Designing a nanobody against a RelE/ParE family toxin

The target is a type II toxin-antitoxin system RelE/ParE family toxin from Methylosinus.

Target sequence: MVSPRNRHNEARCADRAPQQENRPLNVPVLWQDQAIADLDRILDYIERESPQGALTMARAIREGADVLLSEYSKIGRRGRVAGTRELVITRTPFVLVYRLRRSPQRVEILRLLHGAQKWPSEKKRR

Starting nanobody, numbered sequentially along the chain: QVQLVESGGGLVQPGRSLRLSCAASGYTIRFQDLAWYRQAPGKQRELVASILMYGDINYADSVKGRFTISRDNGKNTVYLQMNSLKPEDTAVYYCNVINHDYWGQGTQVTVSS

Structure prediction before any mutation:
Amino acid sequence: MVSPRNRHNEARCADRAPQQENRPLNVPVLWQDQAIADLDRILDYIERESPQGALTMARAIREGADVLLSEYSKIGRRGRVAGTRELVITRTPFVLVYRLRRSPQRVEILRLLHGAQKWPSEKKRR
Amino acid sequence: QVQLVESGGGLVQPGRSLRLSCAASGYTIRFQDLAWYRQAPGKQRELVASILMYGDINYADSVKGRFTISRDNGKNTVYLQMNSLKPEDTAVYYCNVINHDYWGQGTQVTVSS
């Protein structure tokens, strides 16, 4: 079901200056609720073995998502689900699933998955 | 679900203090970069303070020396201690994970003589 996501980002749209056509400046990268939950689940699992490892991984994932996709939103490959893109986070087994939106222009992080994880699954289990 | 709930706002006189709280549920704040924002009537939402997961803290110039952000990972809660409040601090205050695509109701802070 289509969500009125534009309402959540109205302030960002109002702040966005017109972009140069040949080099669009940084677009907002926004994490959806399920992606935040995915991240928490992964990091909680890692923390049981290494609390410092979980913090290091959290930073690597957020930087790989927030910085890279804001500058190079099309860098991910075409995703398994139509309309999505996928980016393997460097030196991790994790894959970001995201989509590009245009009104307003933004990246929406939909999921964070382990590379061996089957997705999409037939069940909505998170 | 992932939720952040702000509380602790109110009406206070200039020079007084308030402590805002932001309780998280559905995830652990320990692994998140967190921030307080505020939005005054007719203005854009602005960043007030941030606290990164490794401990780096930043403040907007307008609040440096008066506001202190902190977190208690055991209580899964983020705080904003606001001292020496001024009328220009009047706003709805929000907490959020940095770059999270959801905003709660916020908590109203009104500083009026």
């Amino acid at each position: 079901m289509v969500s009125p996501r534009n309402r959540h980002n109205e302030a960002r749209c109002a702040d966005r200056a017109p972009q140069q056509e040949n080099r669009p400046l940084n677009v907002p990268v926004l994490w959806q609720d399920q992606a935040i939950a995915d991240l928490d689940r992964i990091l909680d699992y890692i923390e049981r073995e290494s609390p410092q490892g979980a913090l290091t991984m959290a930073r690597a994932i957020r930087e790989g998502a927030d910085v890279l996709l804001s500058e190079y939103s099309k860098i991910g490959r075409r995703g398994r689900v139509a309309g999505t893109r996928e980016l393997v986070i460097t030196r991790t087994p994790f894959v970001l699933v995201y989509r590009l939106r245009r009104s307003p222009q933004r990246v929406e992080i939909l999921r964070l998955l382990h590379g061996a994880q089957k997705w999409p699954s037939e069940k909505k289990r998170r | 679900q992932v939720q952040l709930v702000e509380s602790g706002g109110g009406l206070v006189q200039p020079g007084r203090s308030l402590r805002l709280s932001c309780a998280a549920s559905g995830y652990t704040i320990r692994f998140q970069d967190l921030a307080w924002y505020r939005q005054a009537p007719g203005k854009q939402r602005e960043l007030v303070a941030s606290i990164l997961m490794y401990g780096d803290i930043n403040y907007a110039d307008s609040v440096k020396g008066r506001f202190t952000i902190s977190r208690d990972n055991g209580k899964n809660t983020v705080y904003l201690q606001m001292n020496s409040l001024k009328p220009e601090d009047t706003a709805v205050y929000y907490c959020n994970v940095i770059n999270h695509d959801y905003w709660g109701q916020g908590t109203q802070v009104t500083v009026s003589s």

Every structure and effect on binding described here is a computer prediction, reflecting how a model judges the interface, and none is a measurement.

1. The first candidate mutates Y27->D in the nanobody's CDR1, and the predicted effect is strongly negative. The tyrosine lies against I36 and D40 on a target helix, and with aspartate in its place the model cannot settle on how the two proteins fit together. A likely reason is that the mutation removes a ring that covers I36 while bringing a negative charge close to the acidic D40. The starting sequence remains the working design.

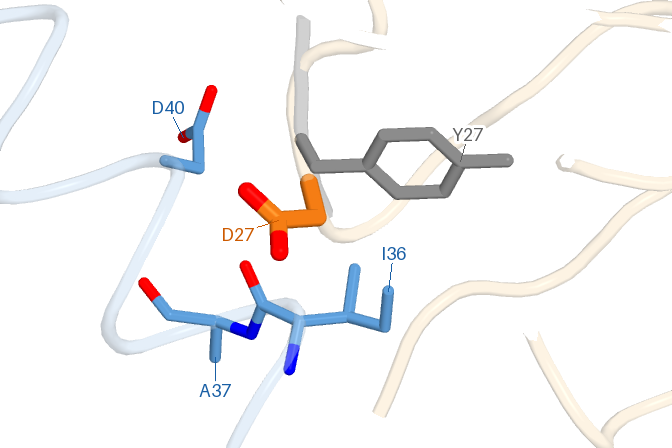
Y27->D superimposed on the earlier design's pose near target I36, A37 and D40, with the old side chain in gray, the new one in orange and target residues in blue. Here and below, any dashes link polar atoms that lie close in one sampled model; the text goes by what most predictions agree on, which may be fewer bonds.

2. With N99->F in CDR3, the nanobody is far less likely to bind, by the model. The asparagine's backbone hydrogen-bonds to the backbone of W31, in a target strand, whereas the phenylalanine candidate has no reliable placement on the toxin. Phenylalanine has the same backbone groups to offer, so its bulky, nonpolar side chain may be a poor fit beside that pairing. The mutation is dropped.

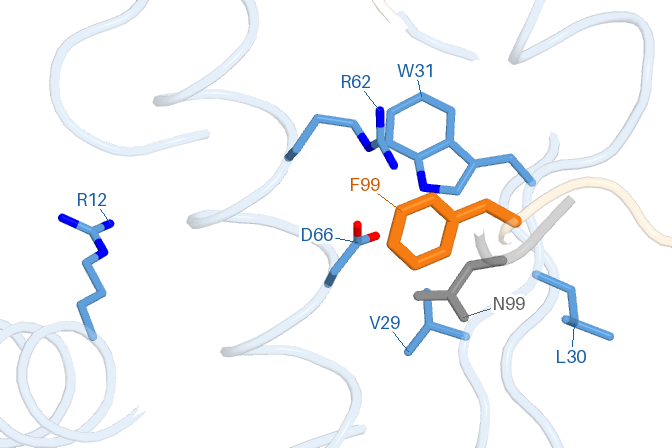
N99->F with target residues including V29, W31, R62 and D66.

3. Y54->D, in CDR2, is predicted to be helpful. The tyrosine rests against the target's L55 and R59, while the much shorter aspartate only grazes R59. Elsewhere, the nanobody's framework residue V2 gains a contact with target D33. No salt bridge appears at position 54, but a negative charge near the positive R59 may suit this spot better than an aromatic ring does. D54 joins the working design.

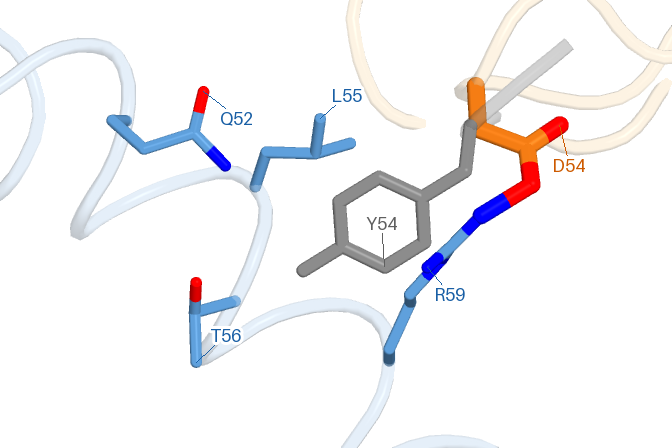
Y54->D beside target Q52, L55, T56 and R59.

4. Next comes Y102->N in CDR3, and its predicted effect is positive. Where the tyrosine only brushes the target's D33, the asparagine sits against it and forms a hydrogen bond. The nanobody also moves somewhat on the toxin, and its D101 stops packing against target Q32. An amide is a natural hydrogen bond donor for a carboxylate, which plausibly explains the gain, though the repositioning may contribute. The working design now carries D54 and N102.

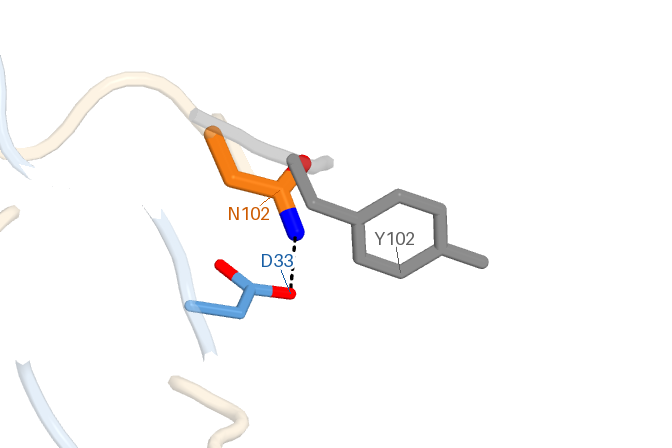
Y102->N next to target D33.

5. The CDR1 mutation R30->E is predicted to be very harmful. In the working design, the arginine lies along the target's E47 and forms a salt bridge with it. With glutamate there, the model finds no convincing arrangement for the complex. Reversing the charge removes an attraction and would set two acids side by side, and either could account for the result. R30 stays.

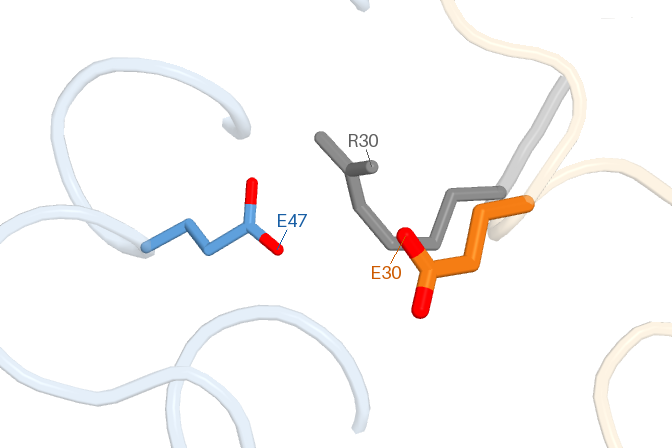
R30->E overlaid on the earlier design's pose, with target E47.

6. At the same position, R30->L leaves the nanobody much less likely to bind, by the model. Leucine cannot recreate the salt bridge to target E47, and the docking again becomes uncertain. Because leucine is neutral, repulsion cannot be the whole story at this site. Losing the arginine's positive charge or its long reach seems to be enough, and the working design is unchanged.

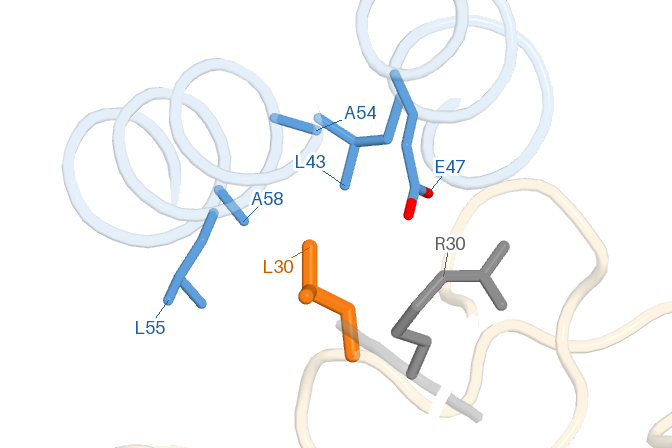
R30->L among target L43, E47, A54, L55 and A58.

7. For N99->S in CDR3, the predicted effect is sharply negative. Serine keeps the backbone hydrogen bond to target W31, but the nanobody sits a little differently, and its R30 picks up a salt bridge with target D44. These contacts do not explain the loss. With both a smaller and a larger replacement faring badly, asparagine's particular size and polarity may matter here, and it is retained.

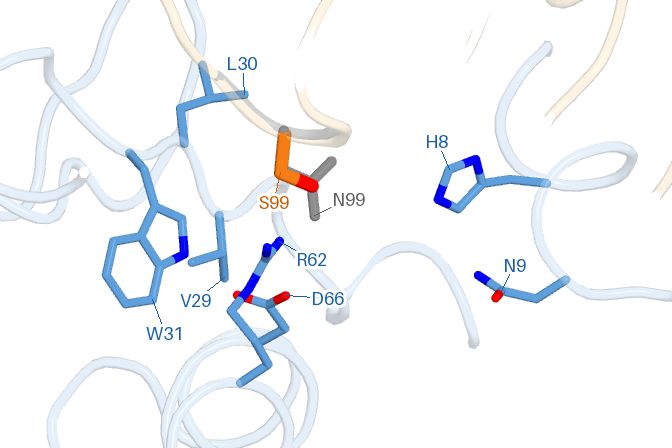
N99->S with target residues including V29, W31, R62 and D66.

8. Shortening a CDR1 side chain with Q32->S is predicted to be harmful. The nanobody's glutamine makes light contact with the target's I36, L39 and R62, and serine has no consistent contact with the toxin at all. It is probably too short to reach across the gap, which suggests that even glancing contacts are worth something here. The working design keeps its glutamine.

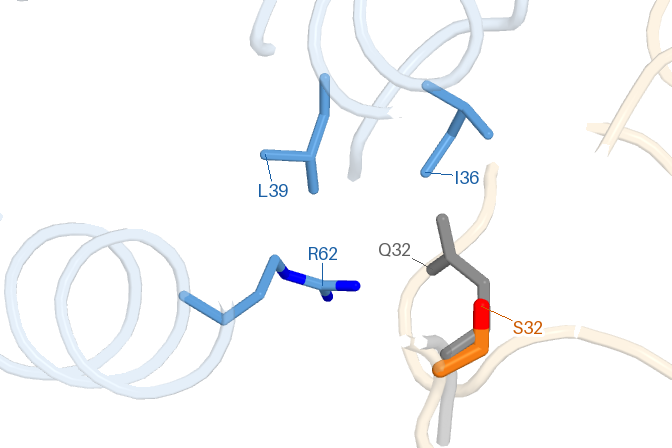
Q32->S in the nanobody, facing target I36, L39 and R62.

9. This candidate makes the conservative swap I98->L in CDR3 and is far less likely to bind, by the model. Both residues hydrogen-bond to the target's R62 through their backbone, so the contacts offer no explanation. One possibility is that isoleucine, which branches right next to the backbone, helps hold the loop in a shape that leucine supports less well. I98 is kept.

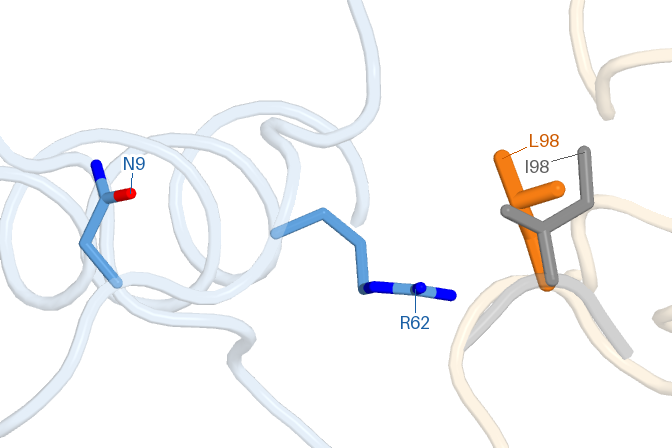
I98->L with target N9 and R62.

10. F31->P, in CDR1, has a strongly negative predicted effect. The phenylalanine ring nestles among the target's L43, E47, A54 and L55, a largely hydrophobic patch on its helices. Proline reaches only L43, and the nanobody settles into an altered position in which its V97 meets target I36. The small proline ring probably leaves much of the patch uncovered, and its rigid backbone may also distort the loop. The mutation is not carried forward.

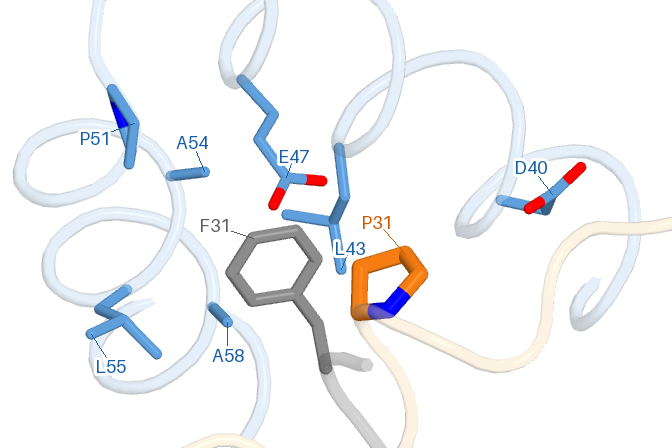
F31->P amid target residues including L43, E47, A54 and L55.

11. Placing an acid in CDR3 with I98->E is predicted to be very harmful. Isoleucine's backbone hydrogen bond to target R62 disappears, the glutamate finds no lasting partner, and the nanobody is displaced. An acid near an arginine might look promising, but the existing bond comes from the backbone, and that says little about where the side chain points. As with leucine, the loss of isoleucine's shape may be the problem. The working design stands.

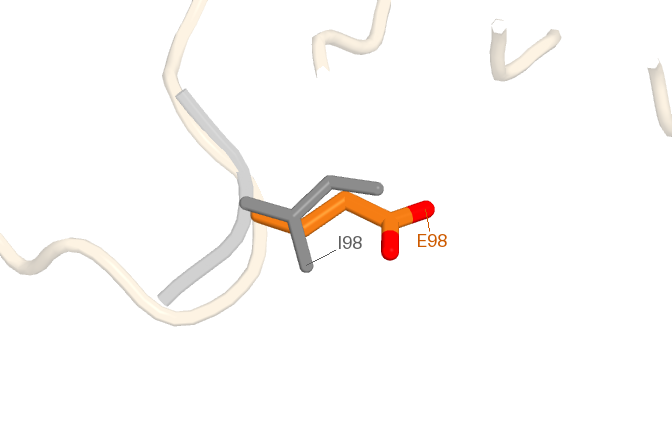
I98->E, with the earlier nanobody superimposed on the candidate's pose.

12. Back in CDR1, the predicted effect of R30->M is heavily negative. The arginine's packing and salt bridge with target E47 give way to a complex that the model cannot place with any certainty. Methionine is long and flexible, much like the stem of arginine, but has no charged tip. Taken with glutamate and leucine, this points to the positive charge as the feature that counts, and R30 remains.

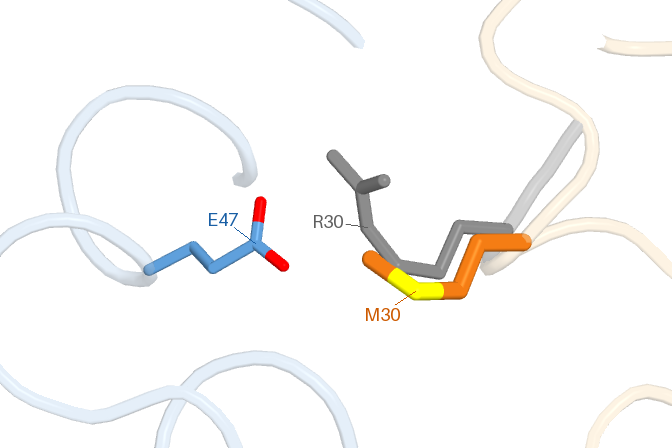
R30->M overlaid on the earlier design's pose, with target E47.

13. By the model, V97->Q in CDR3 makes binding much less likely. Valine only skims the target's I36 and R62, and glutamine holds no stable contact, with the nanobody adopting a different pose altogether. Such light contacts hardly explain so large a change. The compact, hydrophobic valine may instead support the base of CDR3 in a way that a longer, polar residue cannot. It stays in the working design.

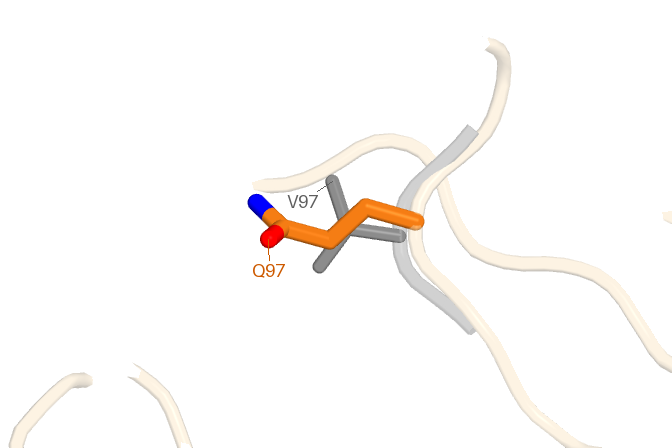
V97->Q, with the earlier nanobody superimposed on the candidate's pose.

14. N99->F returns, this time on the working design with D54 and N102, and is predicted to be harmful. The loss is milder than in the second candidate, and the model can now place the complex. Phenylalanine preserves the backbone hydrogen bond to target W31 and also leans against target D66. An acidic side chain is probably a poor neighbor for a nonpolar ring, so this added contact need not be an asset. Asparagine stays.

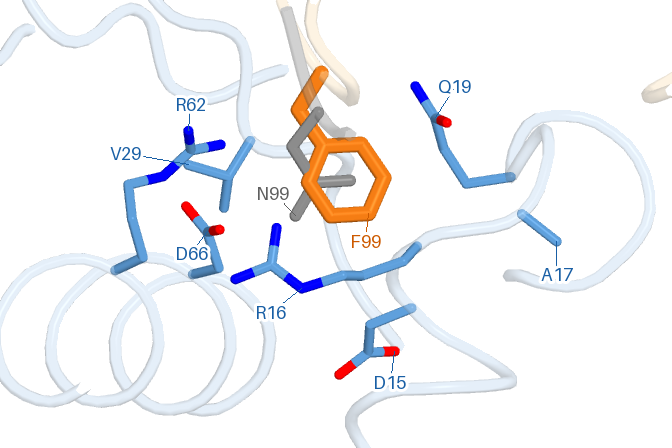
N99->F with target residues including V29, R62 and D66.

15. Enlarging a CDR1 ring with Y27->W is predicted to be harmless, leaving the design about where it was. Tyrosine sits against the target's I36 and D40, while tryptophan makes only slight contact with D40. Set beside the aspartate result, this suggests that a large, uncharged ring matters more here than its exact contacts. With nothing gained, the working design retains Y27.

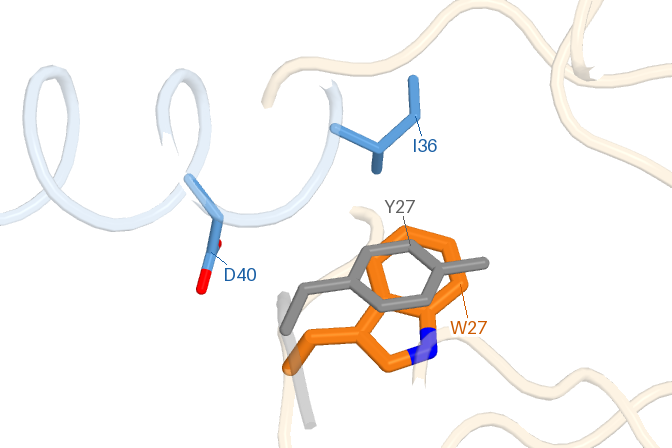
Y27->W beside target I36 and D40.

16. F31->Y adds a hydroxyl to another CDR1 ring, and the candidate is more likely to bind, by the model. Tyrosine keeps the phenylalanine's contacts with target L43, E47, A54 and L55, and adds a hydrogen bond to the backbone of target P51. The benefit probably comes from gaining a polar anchor while preserving the hydrophobic coverage that proline lost. Y31 joins D54 and N102 in the working design.

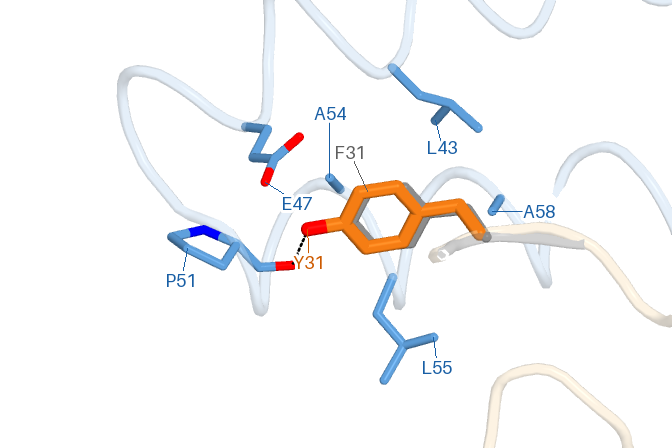
F31->Y among target L43, E47, P51, A54, L55 and A58.

17. In CDR2, the predicted effect of D54->E is positive. Aspartate is only just in contact with the target's R59, whereas glutamate forms a salt bridge with it. The charge is the same, so the extra carbon in the side chain most likely supplies the reach needed for a direct pairing. E54 replaces D54 in the working design.

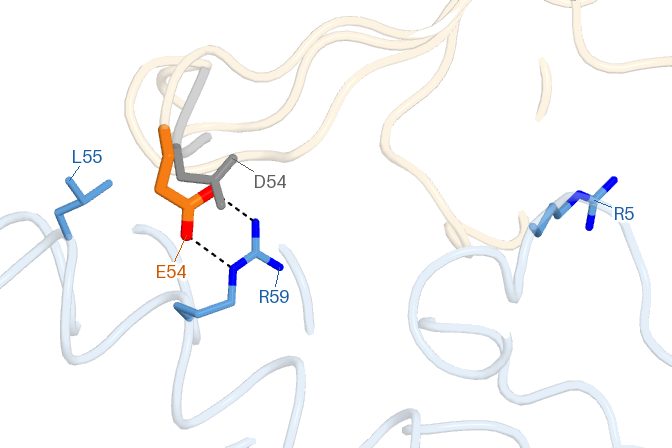
D54->E with target R5, L55 and R59.

The best design overall combines F31->Y, Y54->E and Y102->N. It is predicted to be far more likely to bind than the starting nanobody, and the model is confident about its interface.

Final sequence: QVQLVESGGGLVQPGRSLRLSCAASGYTIRYQDLAWYRQAPGKQRELVASILMEGDINYADSVKGRFTISRDNGKNTVYLQMNSLKPEDTAVYYCNVINHDNWGQGTQVTVSS

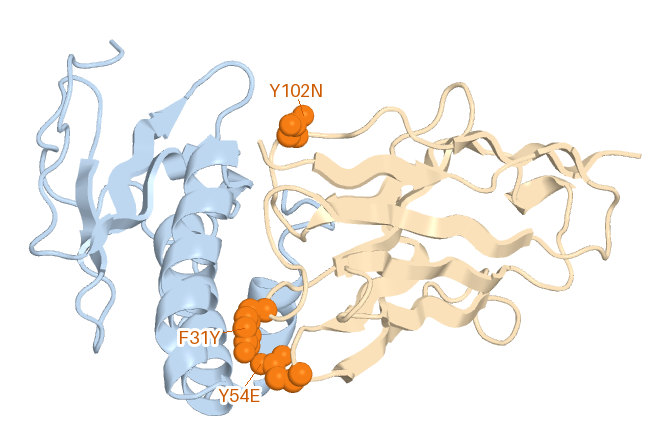
The whole final complex, with the target in pale blue, the nanobody in pale orange and the side chains that differ from the start as orange spheres.

Against this toxin, the predictions favor an aromatic anchor flanked by matching charges. Nanobody position 31 needs a ring to cover target L43, A54 and L55, and tyrosine does best among the residues tried. Its hydrogen bond goes to target E47 in the final model rather than to P51, so the exact partner is uncertain. Position 30 calls for arginine opposite target E47, and position 54 for an acid long enough to reach target R59. Position 27 suits a large aromatic residue near target I36 and D40, and the nanobody's Q32 is better left at its full length.

In CDR3, the predictions favor keeping V97, I98 and N99. Here I98 and N99 make backbone hydrogen bonds to target R62 and W31, respectively, and in the final model N99 also hydrogen-bonds to target D66. Position 102 benefits from asparagine, a compact donor for target D33.

Other contacts go untested by mutation. In the nanobody, T28 hydrogen-bonds to target D40, D33 pairs with target R59, and M53 lies against target L55, A58 and R59. Its H100 hydrogen-bonds to target D33, and its D101 to target W31 and Q32.

The changes to avoid, by the model, are an acid at nanobody position 27, loss of the positive charge at 30, proline at 31 and a short side chain at 32. Positions 97 to 99 deserve particular caution, since every replacement tried there is predicted to be harmful, even when the backbone hydrogen bond survives.